Engineering a nanobody against the sulfurtransferase TusA

The target is TusA, a small sulfur-carrier protein. The site is a stretch of its β-strands and neighboring loops, where hydrophobic and charged side chains lie together.

Target sequence: MKKIFEKKRNILDLRGLYCPDVVSSLRKTMRNIKNGDIILVISDDISIKQDIQYFCNFMGHNILDYHDKYIPFRYLLKRGSSTIT

Starting nanobody: QVQLVESGGGVVQTGDSLMLSCTVSGHTSSINILGWFRQTPRKQREFVAAILVSYDITIYGNSVKGRFTVSRDNAKNMVYLRMNSLKPEDTAVYFCAVKTEEDSFSLEPEDISYWGQGTQVTVSS

Residues are numbered sequentially along each chain, not by an antibody scheme. Every structure and binding effect described here is computed, and none is measured. Each trial alters the template, meaning the best design so far. Residues belong to the nanobody unless assigned to the target.

Trial 1. Y55F in CDR2 and E108P in CDR3 together give a much lower predicted affinity. In the template, Tyr55 rests against target Arg9 and Leu40, and Glu108 forms a salt bridge with target Lys69. The changes remove a hydroxyl and a charge, and proline restricts the backbone. The variant has no reliable binding pose, and either change could be responsible.

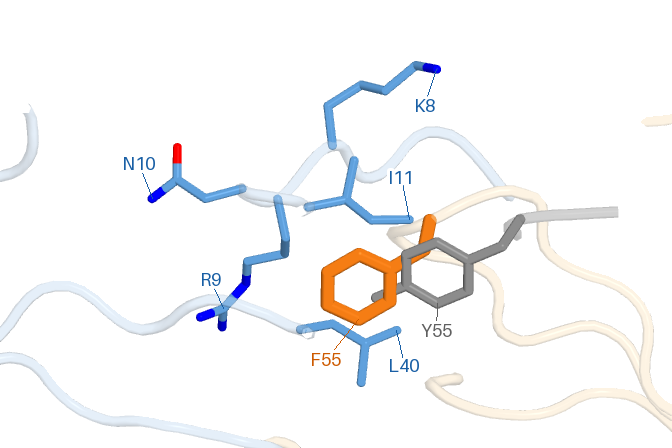
Y55F beside target Arg9, Ile11 and Leu40, with the old side chain gray, the new one orange and target residues blue. Throughout, dashed lines are the polar contacts of just the one model drawn; the text follows the consensus of the predictions, so the two can differ.

Trial 2. With Y55F, T58E and F105W, predicted affinity is again much lower. Thr58 in CDR2 only grazes target Pro72, while Phe105 in CDR3 lies against target Leu76. A new charge or a larger ring might fit poorly here, but the variant's placement is too uncertain to tell.

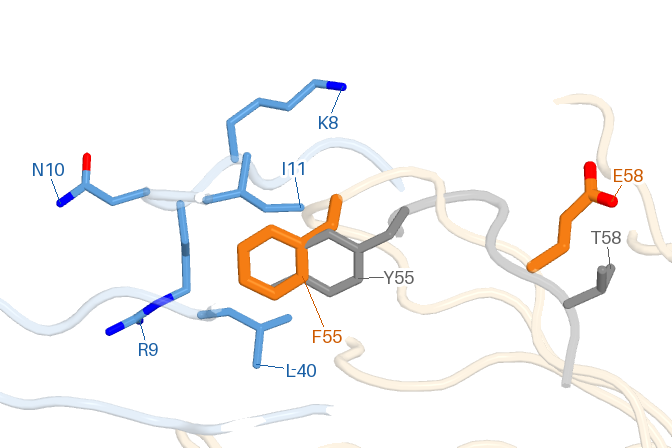
Y55F and T58E, with target Arg9, Asn10, Ile11 and Leu40.

Trial 3. L107V in CDR3 leaves predicted affinity about the same. Valine keeps leucine's contact with target Tyr70, so a shorter aliphatic side chain appears sufficient against this ring. Elsewhere, Glu102 gains a salt bridge to target Lys7, with no evident net benefit. The starting design remains the template.

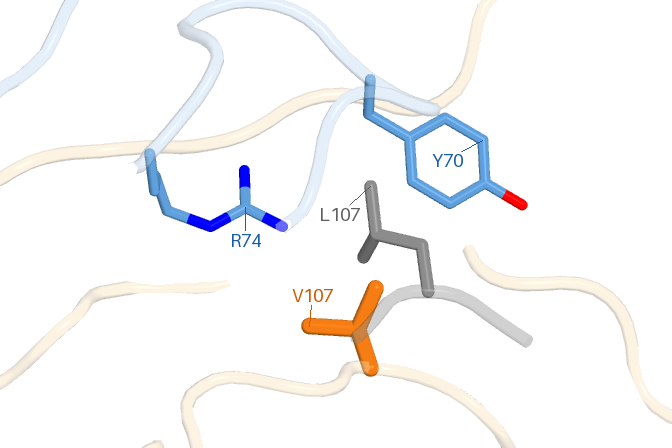
L107V beside target Tyr70 and Arg74.

Trial 4. Combining S54Y, T58P and F105M makes little difference to predicted affinity. Ser54 in CDR2 lies against target Arg9 and hydrogen-bonds to its backbone, whereas tyrosine only brushes it. Pro58, like threonine, hardly meets target Pro72. Flexible Met105 trades target Leu76 for Leu40 and His67 and adds a backbone hydrogen bond with target Asp65. Gains and losses may cancel, and the changes are not kept.

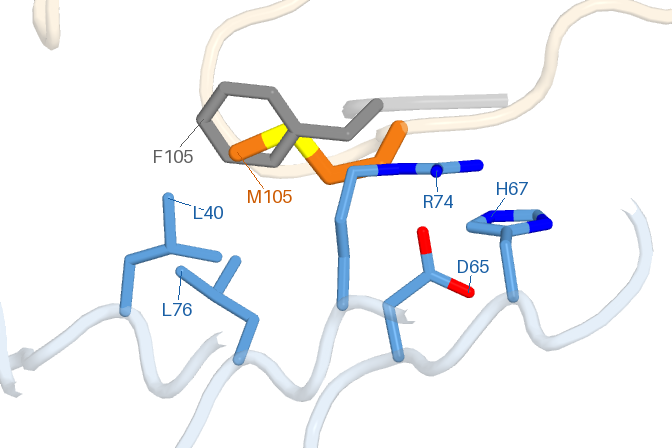
F105M among target Leu40, Asp65, His67, Arg74 and Leu76.

Trial 5. After N32S in CDR1, predicted affinity is essentially unchanged. Neither small polar side chain makes a lasting target contact. Target Arg9 gains a salt bridge from Glu102 but loses its backbone hydrogen bond with Ser54, perhaps an even exchange. The template stands.

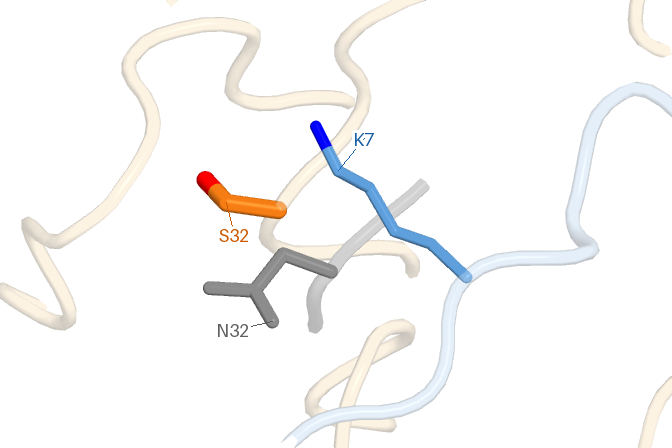
N32S near target Lys7.

Trial 6. N32L, I59V and L107F yield a much lower predicted affinity. Ile59 in CDR2 lies against target Pro72 and Arg74, and valine offers them less surface. Phenylalanine brings a rigid ring to where Leu107 meets target Tyr70, and leucine makes the noncontacting position 32 hydrophobic. No dependable pose emerges to separate these effects.

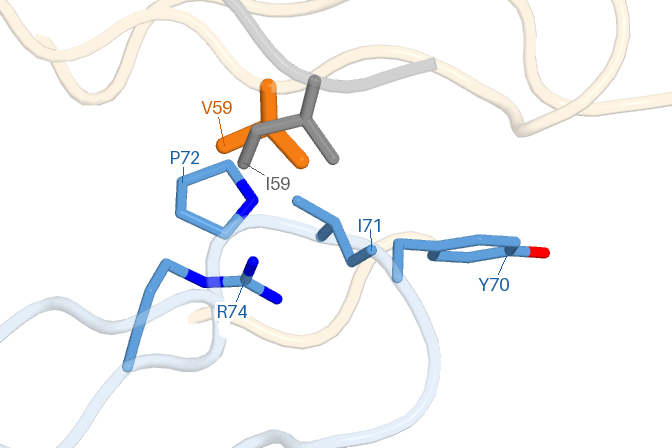
I59V with target Tyr70, Ile71, Pro72 and Arg74.

Trial 7. For S54Y with L107W, predicted affinity is far lower, and the complex cannot be modelled with confidence. Large rings replace the serine at target Arg9 and the leucine at target Tyr70. Because Tyr54 is tolerated in trial 4, albeit in different company, suspicion falls on Trp107. Together with trials 3 and 6, this suggests limited room at position 107.

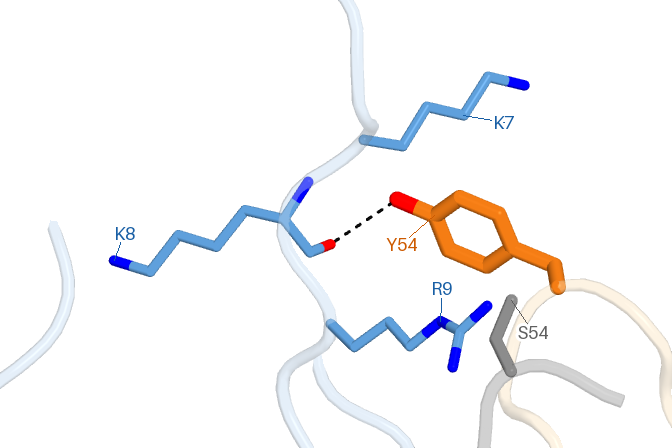
S54Y beside target Lys7, Lys8 and Arg9.

Trial 8. Y55F, E101D and F105W produce a far lower predicted affinity. Glu101 in CDR3 has no persistent target contact, and aspartate keeps its charge. The other changes alter the rings facing target Arg9, Leu40 and Leu76, making them likelier causes, although the pose is unresolved.

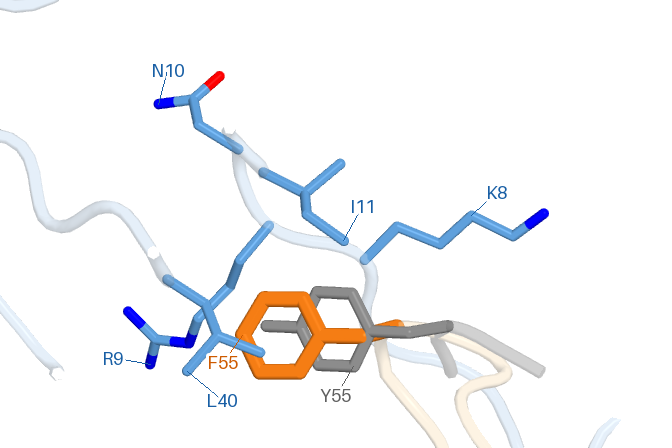
Y55F with target Lys8, Arg9, Ile11 and Leu40.

Trial 9. With only Y55F and F105W, predicted affinity is lower, though less severely than in trials 2 and 8. The template's contacts with target Arg9, Leu40 and Leu76 again give way to an uncertain pose. This pair is therefore enough to cause a loss. Y55F recurs in several weaker variants, hinting that the hydroxyl matters, but it is never tested alone.

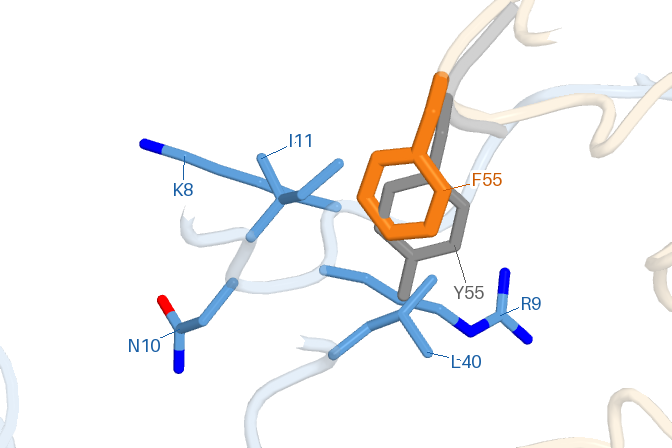
Y55F near target Arg9, Asn10 and Leu40.

Trial 10. I31D, L52R and F105M leave predicted affinity much lower, with no trustworthy pose. Ile31 in CDR1 makes no stable contact, and Leu52 in CDR2 skims target Leu40 and Arg74. Met105, replacing the ring at target Leu76, is tolerated in trial 4, so the new charges are more suspect. Arg52 in particular might be repelled by target Arg74.

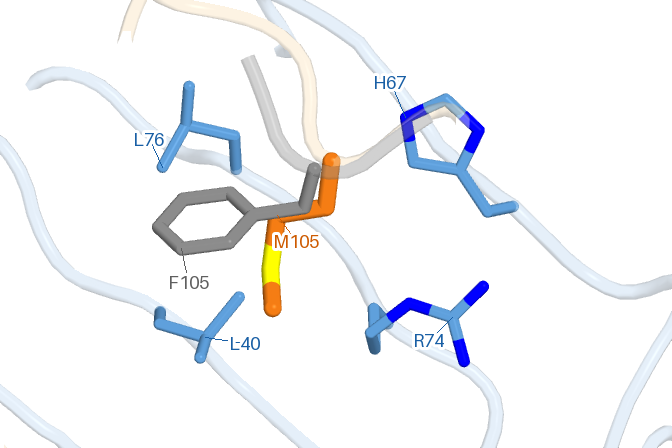
F105M, with the variant laid onto the template's pose, beside target Leu40, His67, Arg74 and Leu76.

Trial 11. Predicted affinity holds about level with D103I in CDR3. Aspartate lightly touches target Ile38 and Leu76, and isoleucine does the same while also grazing target Asp65. The Ser54 hydrogen bond to target Arg9 disappears. Hydrophobic character alone seems to add little without close packing, and the change is dropped.

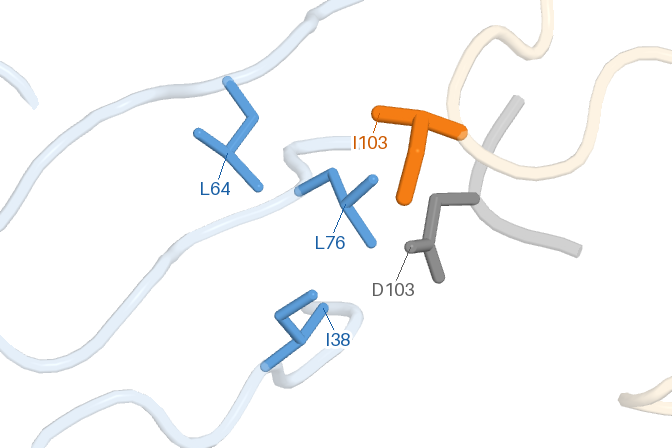
D103I near target Ile38, Leu64 and Leu76.

Trial 12. S54G, D103W and F105I together give a much higher predicted affinity. Gly54 makes a backbone-to-backbone hydrogen bond with target Arg9, perhaps helped by shedding the serine side chain. Where Asp103 makes only glancing contacts, tryptophan lies against target Arg9 and Ile38; its broad ring suits both arginine and aliphatic surfaces. Ile105 exchanges phenylalanine's contact with target Leu76 for Leu40, Asp65, His67 and Arg74.

Elsewhere, Asn32 hydrogen-bonds to target Arg9, Tyr55 reaches target Asn10, and Ile59 takes over target Tyr70 from Leu107. The gain cannot be assigned to any one change, and all three enter the template.

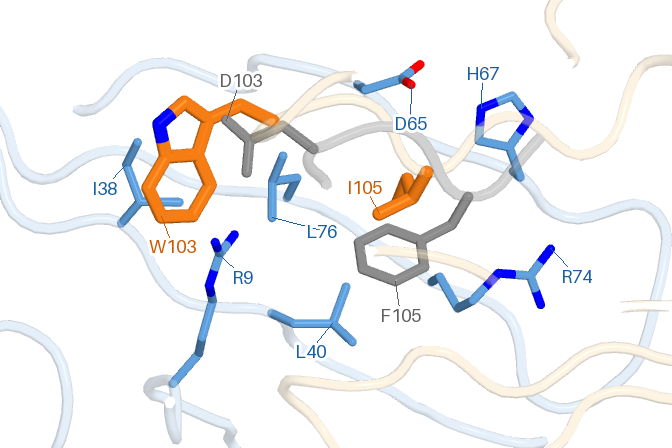
F105I and D103W among target Arg9, Ile38, Leu40, His67 and Arg74.

Trial 13. V53I in CDR2 and E102L in CDR3 have little effect on predicted affinity. Val53 sits against target Ile4, whereas isoleucine merely skims target Arg9. Leu102 gives up glutamate's salt bridges to target Lys7 and Arg9 but retains the backbone hydrogen bond to Arg9, suggesting that the charge is dispensable. Lys65 gains contact with target Ile71, and Ile59 leaves target Tyr70. Neither change is kept.

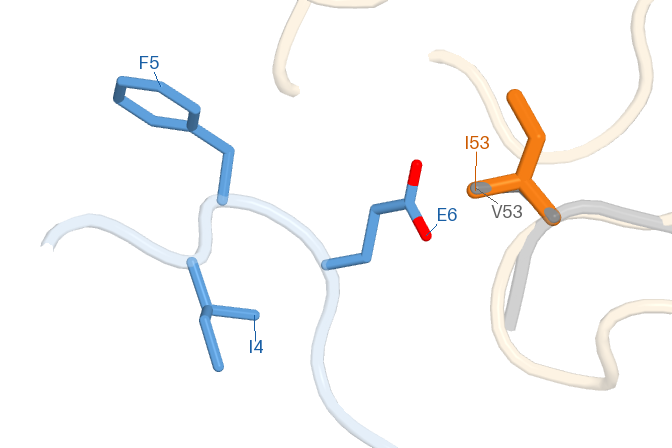
V53I beside target Ile4, Phe5 and Glu6.

Trial 14. Predicted affinity is higher with K99N in CDR3. Neither lysine nor asparagine holds a target contact, so the effect is presumably indirect, through loop shape or less positive charge facing a basic site. Val24 and Leu34 now meet target Phe5, and Arg72 hydrogen-bonds to its backbone, while Glu102 loses both its bonds to target Arg9. Asn99 joins the template.

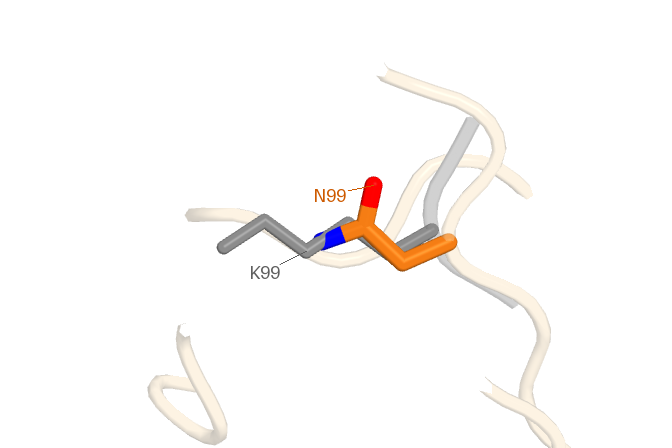
K99N, with no target residue close enough to be drawn.

Trial 15. E102P and I112M, both in CDR3, make predicted affinity higher. Glu102 scarcely reaches target Arg9 in this template, whereas proline forms a backbone hydrogen bond with it, possibly by holding its carbonyl in a favorable orientation. Position 112 has no steady target contact before or after. Val24, Arg72 and Asn77 lose their contacts with target Phe5, so those appear nonessential. Both changes are carried forward, their separate contributions unknown.

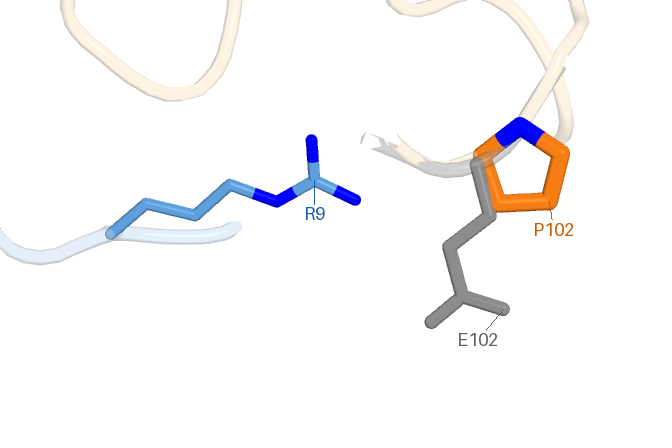
E102P beside target Arg9.

Trial 16. I59F with L107V results in lower predicted affinity. Ile59 lies against target Tyr70 and Arg74; phenylalanine keeps Arg74 but moves from Tyr70 to Pro72. Val107 settles against target Tyr70, which leucine only brushes. Val24 also gains contact with target Ile4, and Ile105 a backbone hydrogen bond with target Arg74, so the contacts do not readily explain the loss. Since L107V is neutral on the earlier template, the ring at position 59 is the likelier cause. The template stays.

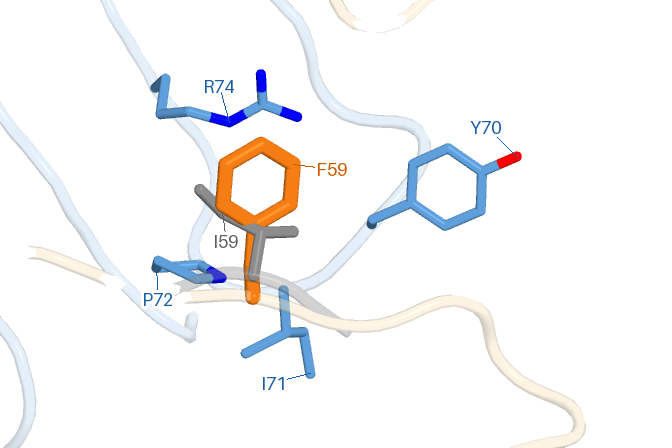
I59F with target Tyr70, Pro72 and Arg74.

The best design is the product of trial 15, carrying S54G, K99N, E102P, D103W, F105I and I112M. Its predicted affinity is much higher than that of the starting nanobody, and its interface is modelled with confidence.

Final nanobody: QVQLVESGGGVVQTGDSLMLSCTVSGHTSSINILGWFRQTPRKQREFVAAILVGYDITIYGNSVKGRFTVSRDNAKNMVYLRMNSLKPEDTAVYFCAVNTEPWSISLEPEDMSYWGQGTQVTVSS

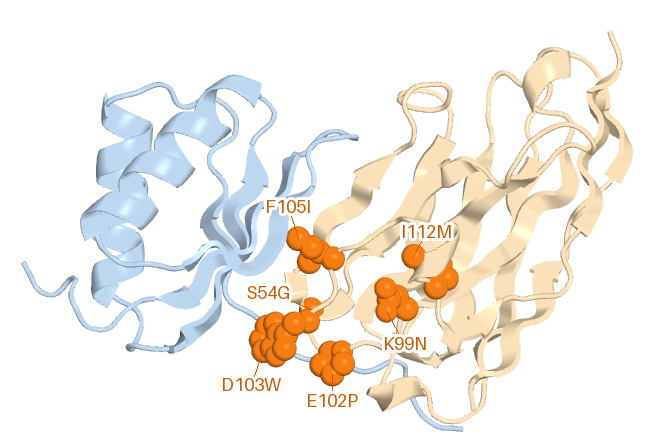
The whole final complex, with the target pale blue, the nanobody pale orange and side chains that differ from the start as orange spheres.

The predictions favor a binder that surrounds target Arg9, with backbone hydrogen bonds from Gly54 and Pro102 and aromatic side chains at 55 and 103. Tyr55 also covers target Asn10, Ile11 and Leu40, and Trp103 covers Ile38. Along the strands and adjoining loop they favor branched aliphatic residues: Ile105 against target Leu40, His67, Arg74 and Leu76, Ile57 against Ile42 and Arg74, and Ile59 against Tyr70 and Arg74. At the margins, Phe47 meets target Tyr70, Glu108 pairs with target Lys69, and Thr28, Ser29, Leu34, Val53 and Asn77 hold the target's N-terminal segment. Away from direct contact, neutral asparagine is preferred to lysine at 99.

The predictions argue against aromatic rings at 59 and 107, tryptophan at 105, phenylalanine at 55, proline at 108 and new charges at 31, 52 and 58. Each of these cautions is tentative, because the changes appear only in combination.